Designing a nanobody against a Sphingobacteriaceae nucleotidyltransferase domain-containing protein

The target is a nucleotidyltransferase domain-containing protein from Sphingobacteriaceae, or possibly one domain of it.

Target sequence: MNEQNDQRYVDIIKSIVLKQVPLDSYTVFLFGSRAVGNAHPMSDIDIGFMGTAALPVGVKARIEEEIDESVVPFHVDLVDFYQVTEAFKEEALKKTVIWNLPKSLLQNG

Starting nanobody, numbered sequentially along the chain: QVQLVESGGGLVQVGGSLRLSCVVSGSISVKYPQGWYRQAPGKRREMVADIGKDGRTNYAGSVKGRFTISRDNAKKTSYLQMNNVKPEDTGVYYCRLDIGIWYWGQGTQVTVSS

The predicted pose of the binder on its target:
């Protein structure tokens, strides 16, 4: 796989995810090997969601279904950070690539 | 576009003092927790000190009584005052802003020499 094809797939996934998620309420971000920059071809894509409540019912399933119907050839792991352990957060949040920040987190200074 | 920029690192003699600064730029609130972390070569990044939304501070046991974290929200700056430094304080120091996800600076090197 060349780098251009990988980025095309990442862009497809990003478009699918951001269409389905309540963007006013959730930070959406890439984490794991692809955020760190040590991914190999066919590495999982790890996508995190962070809000003050769990993702609304059905959002995760709709994202998974739309990705399954797409040309994306690798596994996409969707993680709702509402109920992950602190140990998981400590590792996952060391390096992230942010796809969306709710406005409430911006410009309050 | 949000950036955290550390400064104040460098060479310091054992027993000396150094003050690190971290400026947050961009359209992001600095009312959220901020902290300082460090990483020596071949080791994991470890917490050194943090300061919460309410101003409460926490320190790693290895730096208690020697290091002090503070911040100036008007200047969007946090500080790490390092006193009585030891060789084991050598490493790259990173500041962090925690808004649920974490923003990190690029790091500033601190080297303690005898």
């Amino acid at each position: 796989m060349n780098e251009q094809n990988d980025q095309r797939y990442v862009d497809i996934i990003k478009s699918i995810v951001l269409k389905q998620v309540p963007l006013d309420s959730y930070t959406v971000f890439l984490f794991g090997s692809r955020a760190v920059g040590n991914a190999h071809p066919m590495s999982d894509i790890d996508i995190g969601f962070m809000g003050t409540a769990a993702l609304p019912v059905g959002v995760k399933a709709r994202i998974e279904e739309e990705i399954d119907e797409s040309v994306v050839p690798f596994h996409v792991d969707l993680v709702d950070f509402y109920q992950v352990t602190e140990a998981f957060k400590e590792e996952a949040l060391k390096k992230t690539v942010i796809w969306n920040l709710p406005k409430s987190l911006l410009q309050n200074g | 576009q949000v950036q955290l920029v550390e400064s104040g690192g460098g060479l310091v003699q054992v027993g000396g003092s150094l003050r690190l600064s971290c400026v947050v730029s961009g359209s992001i609130s600095v009312k959220y927790p901020q902290g300082w972390y460090r990483q020596a070569p071949g080791k994991r990044r470890e917490m050194v000190a943090d300061i919460g939304k309410d101003g409460r501070t926490n320190y790693a046991g290895s730096v208690k009584g020697r290091f002090t974290i503070s911040r100036d929200n008007a200047k969007k700056t946090s500080y790490l005052q390092m006193n009585n430094v030891k060789p084991e304080d050598t490493g790259v120091y990173y500041c962090r802003l925690d808004i649920g996800i974490w923003y990190w600076g690029q790091g500033t090197q601190v080297t303690v020499s005898s």

All structures and outcomes here come from computation rather than measurement, and real binding may differ.

1. The starting binder has no reliable position on the target, and so no defined contacts. What happens when its Ser27 changes to Ile in CDR1 and Thr57 to Ile in CDR2? Prediction: The calculation favors this candidate, which becomes the incumbent, the design on which further changes are made. Ile27 rests against target Leu106, while Ile57 finds no lasting partner. A new hydrophobic contact may help settle CDR1, although neither change is tested alone.

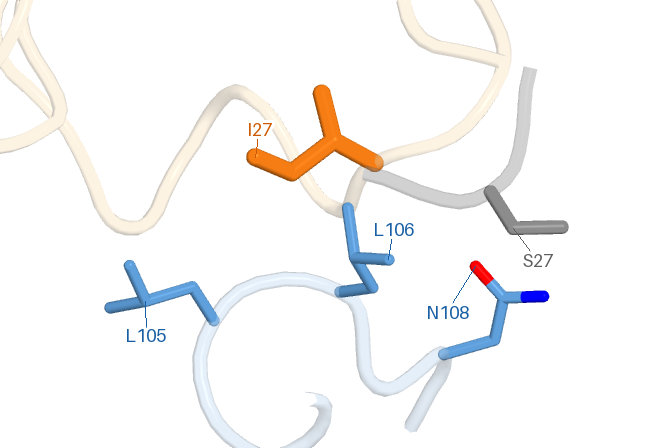
Ser27 to Ile near target Leu105, Leu106 and Asn108, with the old binder overlaid on the new pose (old side chain gray, new one orange, target residues blue). Here and below, any dashes link polar atoms that lie close in one sampled model; a bond that most other predictions lack is treated as absent in the text.

2. Binder Lys31 grazes target Ser104. In CDR3, Gly100 brushes target Met50 and Leu93, and Trp102 lies against target Glu90 and Leu93. What follows from changing Lys31 to Pro, Gly100 to Gln and Trp102 to Tyr? Prediction: The set is strongly disfavored, and the binder can no longer be placed with confidence. A smaller ring at 102 or a proline constraining CDR1 could be responsible, but the effects cannot be separated.

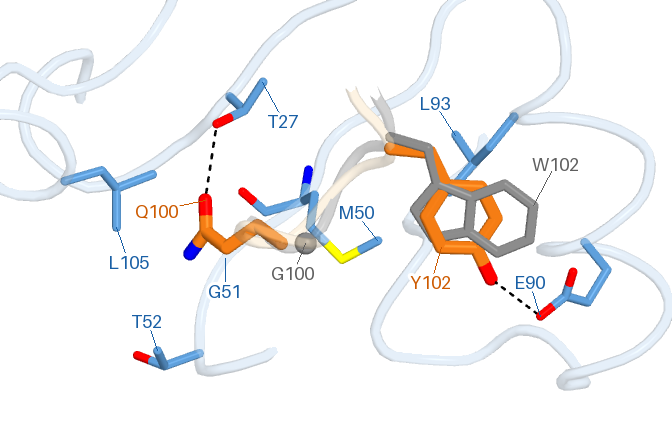
Trp102 to Tyr and Gly100 to Gln, with target Thr27, Met50, Glu90 and Leu93.

3. Besides the light contact of Lys31 with target Ser104, binder Tyr32 hydrogen-bonds to the backbone of target Leu105, and binder Ile101 sits against target Thr27, Phe29 and Ile98. How do Lys31 to Gln, Tyr32 to Val and Ile101 to Phe fare together? Prediction: They are expected to destabilize the complex greatly. No dependable pose remains. Phenylalanine may be too bulky for the patch that isoleucine fills, or valine too short to reach target Leu105.

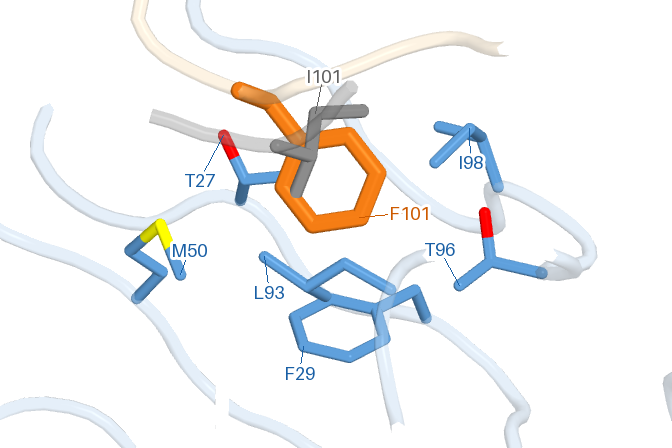
Ile101 to Phe among target Thr27, Phe29, Met50, Leu93 and Ile98.

4. What if binder Gly100, at the edge of target Met50 and Leu93, changes to Ile, while Trp102, against target Glu90 and Leu93, changes to His? Prediction: The calculation disfavors the pair by a wide margin and finds no settled arrangement. Histidine offers less nonpolar surface than tryptophan, and a β-branched residue at 100 may restrict the loop. Either could contribute.

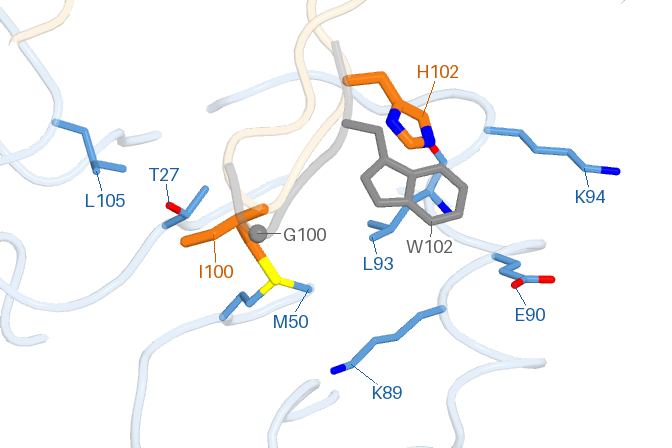
Gly100 to Ile and Trp102 to His, with target Met50, Glu90, Leu93 and Lys94.

5. Binder Ile99 leans on target Leu101. What does Ile99 to Val do by itself? Prediction: This change is predicted to destabilize the complex, and the binder's placement becomes uncertain. Valine keeps the branching but has one carbon fewer, which suggests that position 99 needs enough length to reach its hydrophobic partner.

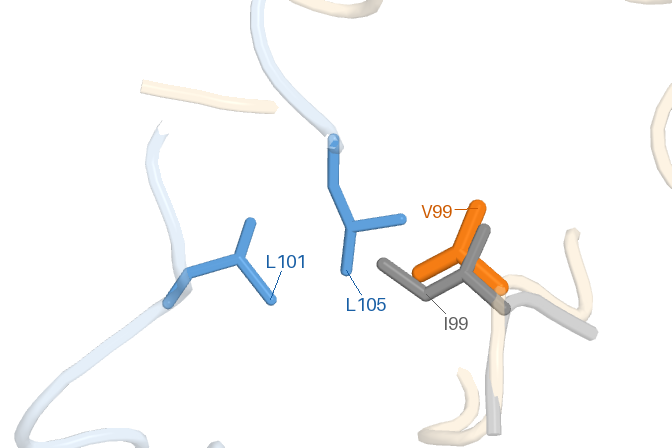
Ile99 to Val beside target Leu101 and Leu105.

6. Binder Ile28 lies along target Gln107, Asn108 and Gly109. Binder Gly100 skims target Met50 and Leu93, and Ile101 meets target Thr27, Phe29 and Ile98. What comes of Ile28 to Thr, Gly100 to Asp and Ile101 to Glu? Prediction: The candidate is heavily disfavored, with no clear docking position. A plausible cause is the cost of stripping water from two carboxylates at a largely nonpolar surface, though Thr28 may share the blame.

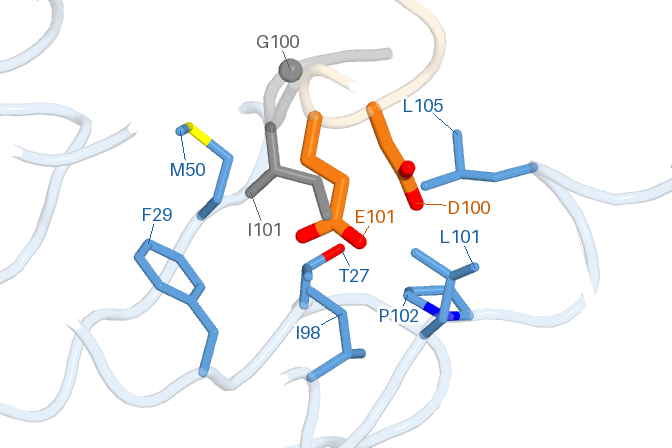
Ile101 to Glu and Gly100 to Asp, overlaid on the earlier pose, near target Thr27, Phe29, Met50 and Ile98.

7. How does the binder respond when Trp102, whose ring contacts target Glu90 and Leu93, alone changes to Ser? Prediction: A large destabilization is expected, and the pose is no longer well defined. Serine cannot cover the surface that an indole ring does, so this incumbent appears to depend on a large side chain against that target helix.

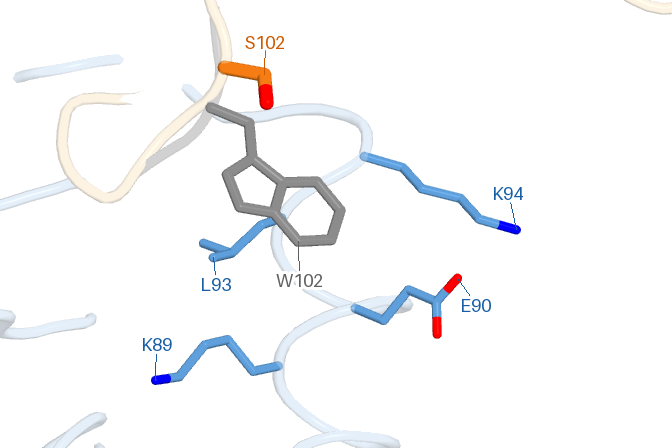
Trp102 to Ser facing target Lys89, Glu90, Leu93 and Lys94.

8. Binder Ile28 touches Gln107, Asn108 and Gly109 at the end of the target chain. What is the effect of Ile28 to Val? Prediction: Valine is favored by the calculation and is carried forward. It keeps the contacts with target Gln107 and Asn108 and gives up Gly109. These contacts do not explain the gain.

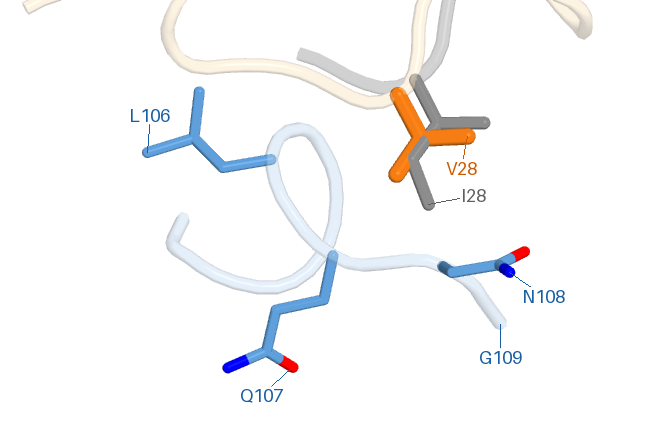
Ile28 to Val alongside target Leu106, Gln107, Asn108 and Gly109.

9. What happens when binder Ile27, resting on target Leu106, changes to Asn? Prediction: The calculation disfavors it, so the incumbent stays. Asn27 makes only glancing contact with target Leu106, Gln107 and Asn108. Binder Val28 also leaves target Asn108, and Tyr32 loses its hydrogen bond to target Leu105. In this pose, removing the hydrophobic contact seems to loosen the rest of CDR1.

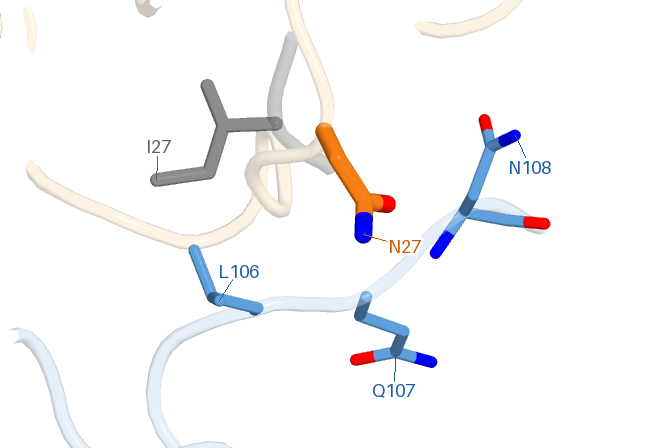
Ile27 to Asn near target Leu106, Gln107 and Asn108, with the old binder superimposed on the new pose.

10. Binder Ile27 contacts target Leu106, Ile99 contacts target Leu101, and Gly100 just reaches target Met50 and Leu93. What do Ile27 to Asn, Ile99 to Leu and Gly100 to Gln do in combination? Prediction: They are expected to stabilize the complex, and all three enter the incumbent. The binder shifts position. Gln100 hydrogen-bonds to the backbone of target Ser25 and Thr27 and to the Thr27 side chain, and fits against target Met50, Gly51 and Leu105. Leu99 spans target Leu101 and Leu105. Binder Asn27 and Ser29 pair backbone to backbone with target Gln107 and Leu105, respectively. Binder Arg45 meets target Lys94, bringing like charges close, and the links from Val28, Tyr32 and Ile101 to target Asn108, the Leu105 backbone and Ile98, respectively, are lost. The new hydrogen bonds may outweigh these costs, but no single change can take the credit. Asn27 and Gln100 each appear in an earlier disfavored candidate, so the accompanying changes seem to matter.

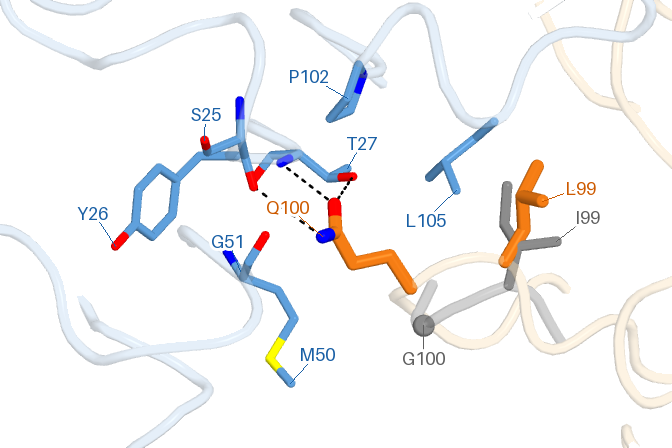
Gly100 to Gln and Ile99 to Leu, with target Ser25, Thr27, Met50, Gly51 and Leu105.

11. Binder Tyr32 now lies against target Leu105 without hydrogen-bonding to it. How does Tyr32 to Leu fare? Prediction: It is strongly favored and gives the new incumbent. Leu32 keeps the contact with target Leu105. Binder Asn27 gains a hydrogen bond to the backbone of target Gln107, while Leu99 bonds through its backbone to target Thr27 and trades target Leu105 for Ile98. Gln100 loses its bond to the target Thr27 backbone and its packing against Met50. A compact aliphatic side chain may let both loops settle better than the ring does.

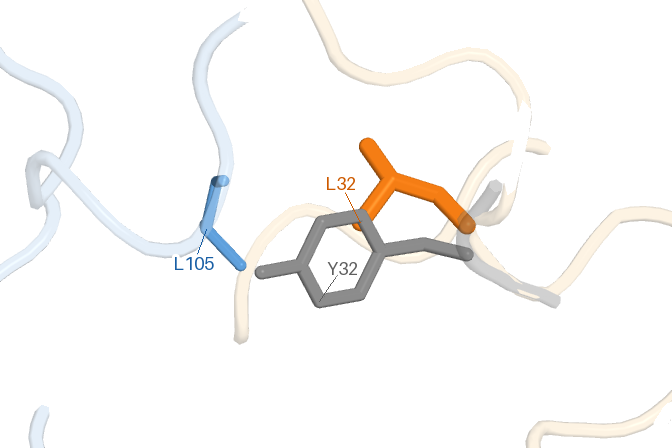
Tyr32 to Leu at target Leu105, with the old binder overlaid on the new pose.

12. Binder Ser29 shares a backbone hydrogen bond with target Leu105. What does Ser29 to Ala do? Prediction: The calculation is essentially indifferent, and serine stays. The bond persists, while binder Asn27 gains contact with target Leu106 and Leu32 slips off target Leu105. The hydroxyl seems dispensable, as expected for a bond between main chains.

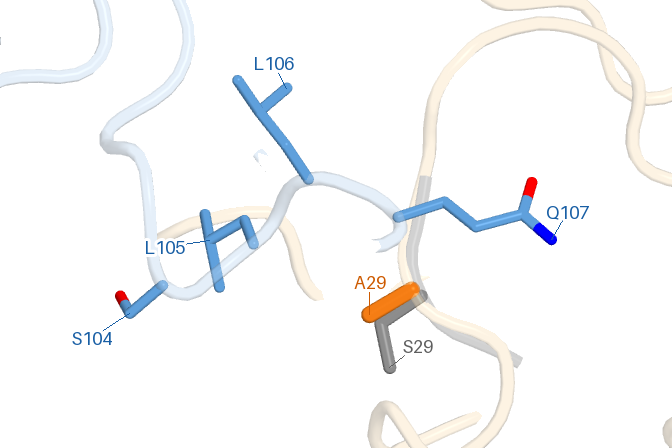
Ser29 to Ala beside target Ser104, Leu105, Leu106 and Gln107.

13. Binder Val28 lightly touches target Leu101, Leu105, Leu106 and Gln107, and Tyr103 covers target Ile98. What results from Val28 to Pro with Tyr103 to Asp? Prediction: The complex is predicted to be much less stable, and no trustworthy pose emerges. Proline might distort the backbone pairing of CDR1, while aspartate would put a charge beside a hydrophobic residue. Their shares are unknown.

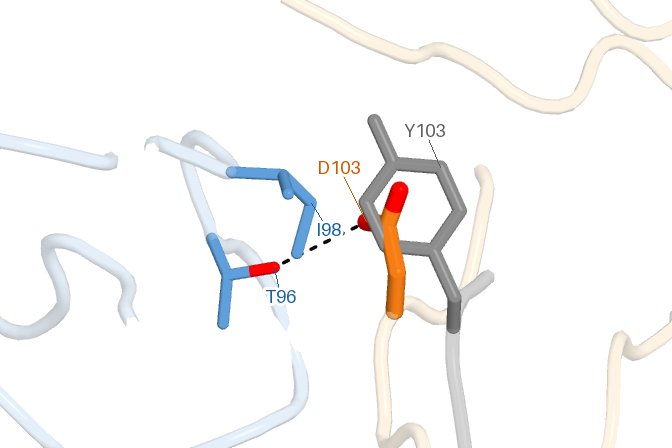
Tyr103 to Asp near target Thr96 and Ile98.

14. What if binder Val28, with those same light contacts, returns to Ile, and Ser29, paired with the target Leu105 backbone, changes to Asn? Prediction: Computed stability is about the same, and the incumbent is kept. Ile28 brushes the same residues, Asn29 preserves the backbone bond, and binder Asn27 adds backbone pairing and packing with target Gln107. Both positions appear to tolerate modest, uncharged replacements in this pose.

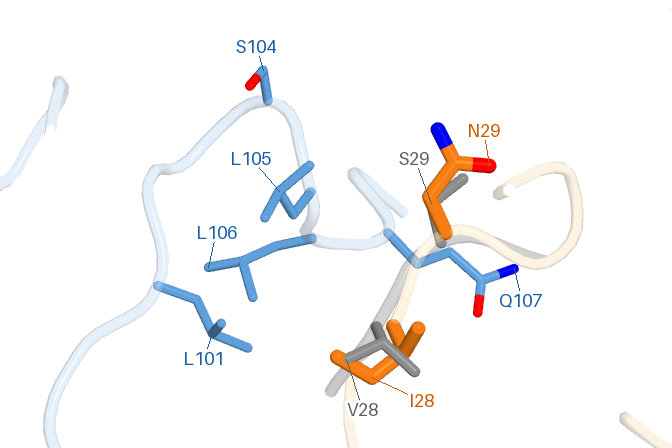
Ser29 to Asn and Val28 to Ile, with target Leu101, Leu105, Leu106 and Gln107.

15. Binder Ile101 nestles among target Thr27, Phe29, Met50 and Leu93. How does Ile101 to Leu compare? Prediction: Leucine is disfavored. It touches the same residues, but neighboring Gln100 loses the incumbent's hydrogen bond to the target Met50 backbone and its contact with target Pro102. Since the two side chains are isomers, shape is the likely reason: the branching of isoleucine may help position Gln100.

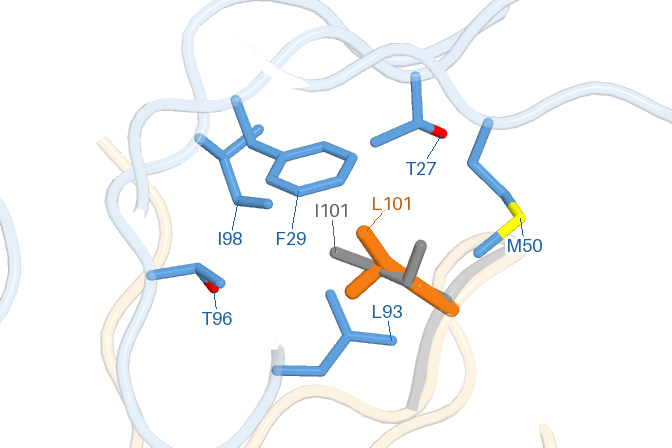
Ile101 to Leu among target Thr27, Phe29, Met50 and Leu93.

16. Binder Ser29 and Leu32 both engage target Leu105, by backbone and side chain respectively, and Tyr103 rests on target Ile98. What follows from Ser29 to Thr, Leu32 to Tyr and Tyr103 to Glu? Prediction: The calculation strongly disfavors the combination. Thr29 adds packing against target Leu105, Tyr32 hydrogen-bonds to the target Ser104 backbone, and Glu103 bonds to target Thr96, each keeping the earlier contact. Binder Trp102 also meets target Leu93. However, Leu99 loses its bond to target Thr27 and its contact with Ile98, and Gln100 loses its bond to target Ser25. The added contacts apparently cannot repay this disturbance of CDR3.

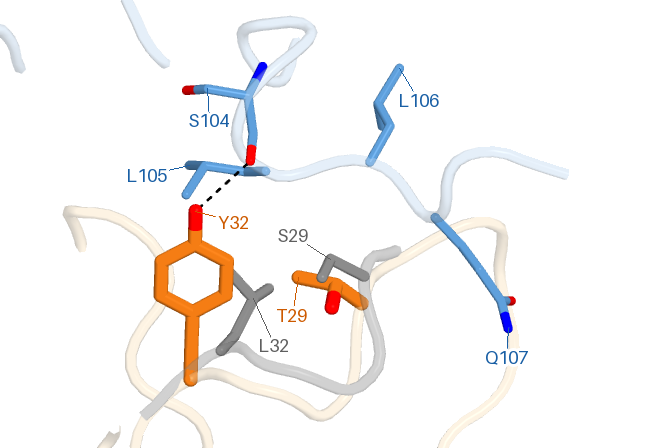
Ser29 to Thr and Leu32 to Tyr along target Ser104, Leu105, Leu106 and Gln107.

17. Binder Asn27 hydrogen-bonds to the target Gln107 backbone, and Leu32 touches target Leu105. Gln100 bonds to target Ser25, Thr27 and Met50 and lies against Pro102. What do Asn27 to Tyr, Leu32 to Phe and Gln100 to Phe bring? Prediction: They are expected to destabilize the complex severely, leaving the binder's position unresolved. Phenylalanine cannot reproduce the hydrogen bonds of the glutamine amide, and three new rings may crowd the interface.

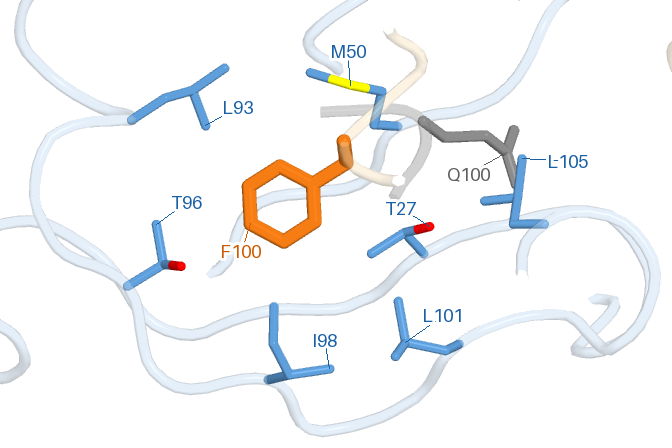
Gln100 to Phe, with target Thr27, Met50, Ile98, Leu101 and Leu105.

18. What happens when binder Val28, in loose contact with target Leu101, Leu105, Leu106 and Gln107, changes to Glu? Prediction: Glutamate is sharply disfavored. It only grazes target Leu106. Binder Asn27 loses its bond to target Gln107, and Ser29 and Leu32 both release target Leu105. New contacts from binder Val30, Leu99 and Gln100 to target Asn108, Leu105 and the Thr27 backbone, respectively, do not compensate. A charge near these leucines probably pulls CDR1 out of alignment.

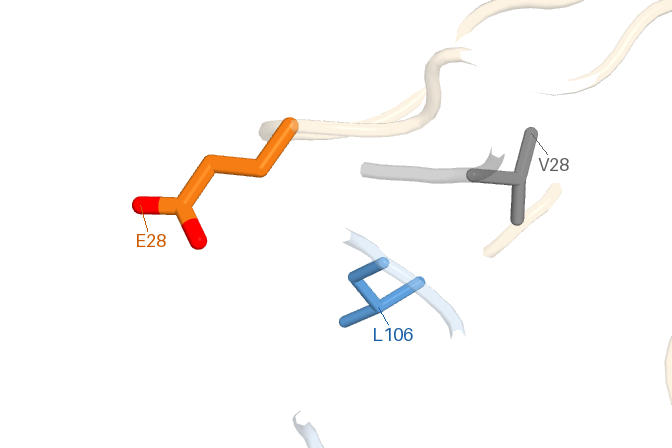
Val28 to Glu near target Leu106, with the old binder superimposed on the new pose.

The best design overall is candidate 11, which has a confidently modelled interface and is strongly favored over the start. Its net changes are Ser27 to Asn, Ile28 to Val, Tyr32 to Leu, Thr57 to Ile, Ile99 to Leu and Gly100 to Gln.

Final sequence: QVQLVESGGGLVQVGGSLRLSCVVSGNVSVKLPQGWYRQAPGKRREMVADIGKDGRINYAGSVKGRFTISRDNAKKTSYLQMNNVKPEDTGVYYCRLDLQIWYWGQGTQVTVSS

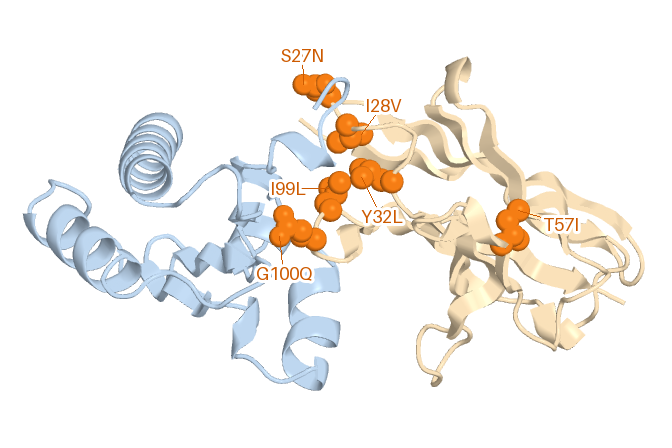
The whole final complex, with the target pale blue, the binder pale orange and the side chains that differ from the start as orange spheres.

What does this target want from a binder? In CDR3, the predictions favor aliphatic side chains flanking a neutral hydrogen-bonding one. Leu99 meets target Ile98 and Leu101, Gln100 bonds to target Ser25, Thr27 and Met50, and Ile101 fits against target Thr27, Phe29, Met50 and Leu93. The binder's aromatic Tyr103 and framework Trp104 cover target Ile98 and Lys94, respectively. Keeping Trp102 is also favored, although that evidence comes from before the pose shifts.

In CDR1, the predictions favor hydrogen bonds from Asn27 and Ser29 to the target backbone at Gln107 and Leu105, with valine or isoleucine at 28 and leucine rather than tyrosine at 32. The side chain at 29 seems to matter little. Single changes argue against glutamate at binder position 28, a shorter side chain at 99 and leucine at 101. Combined changes argue, less directly, against prolines in CDR1, acidic residues in CDR3 and extra aromatic bulk at the interface.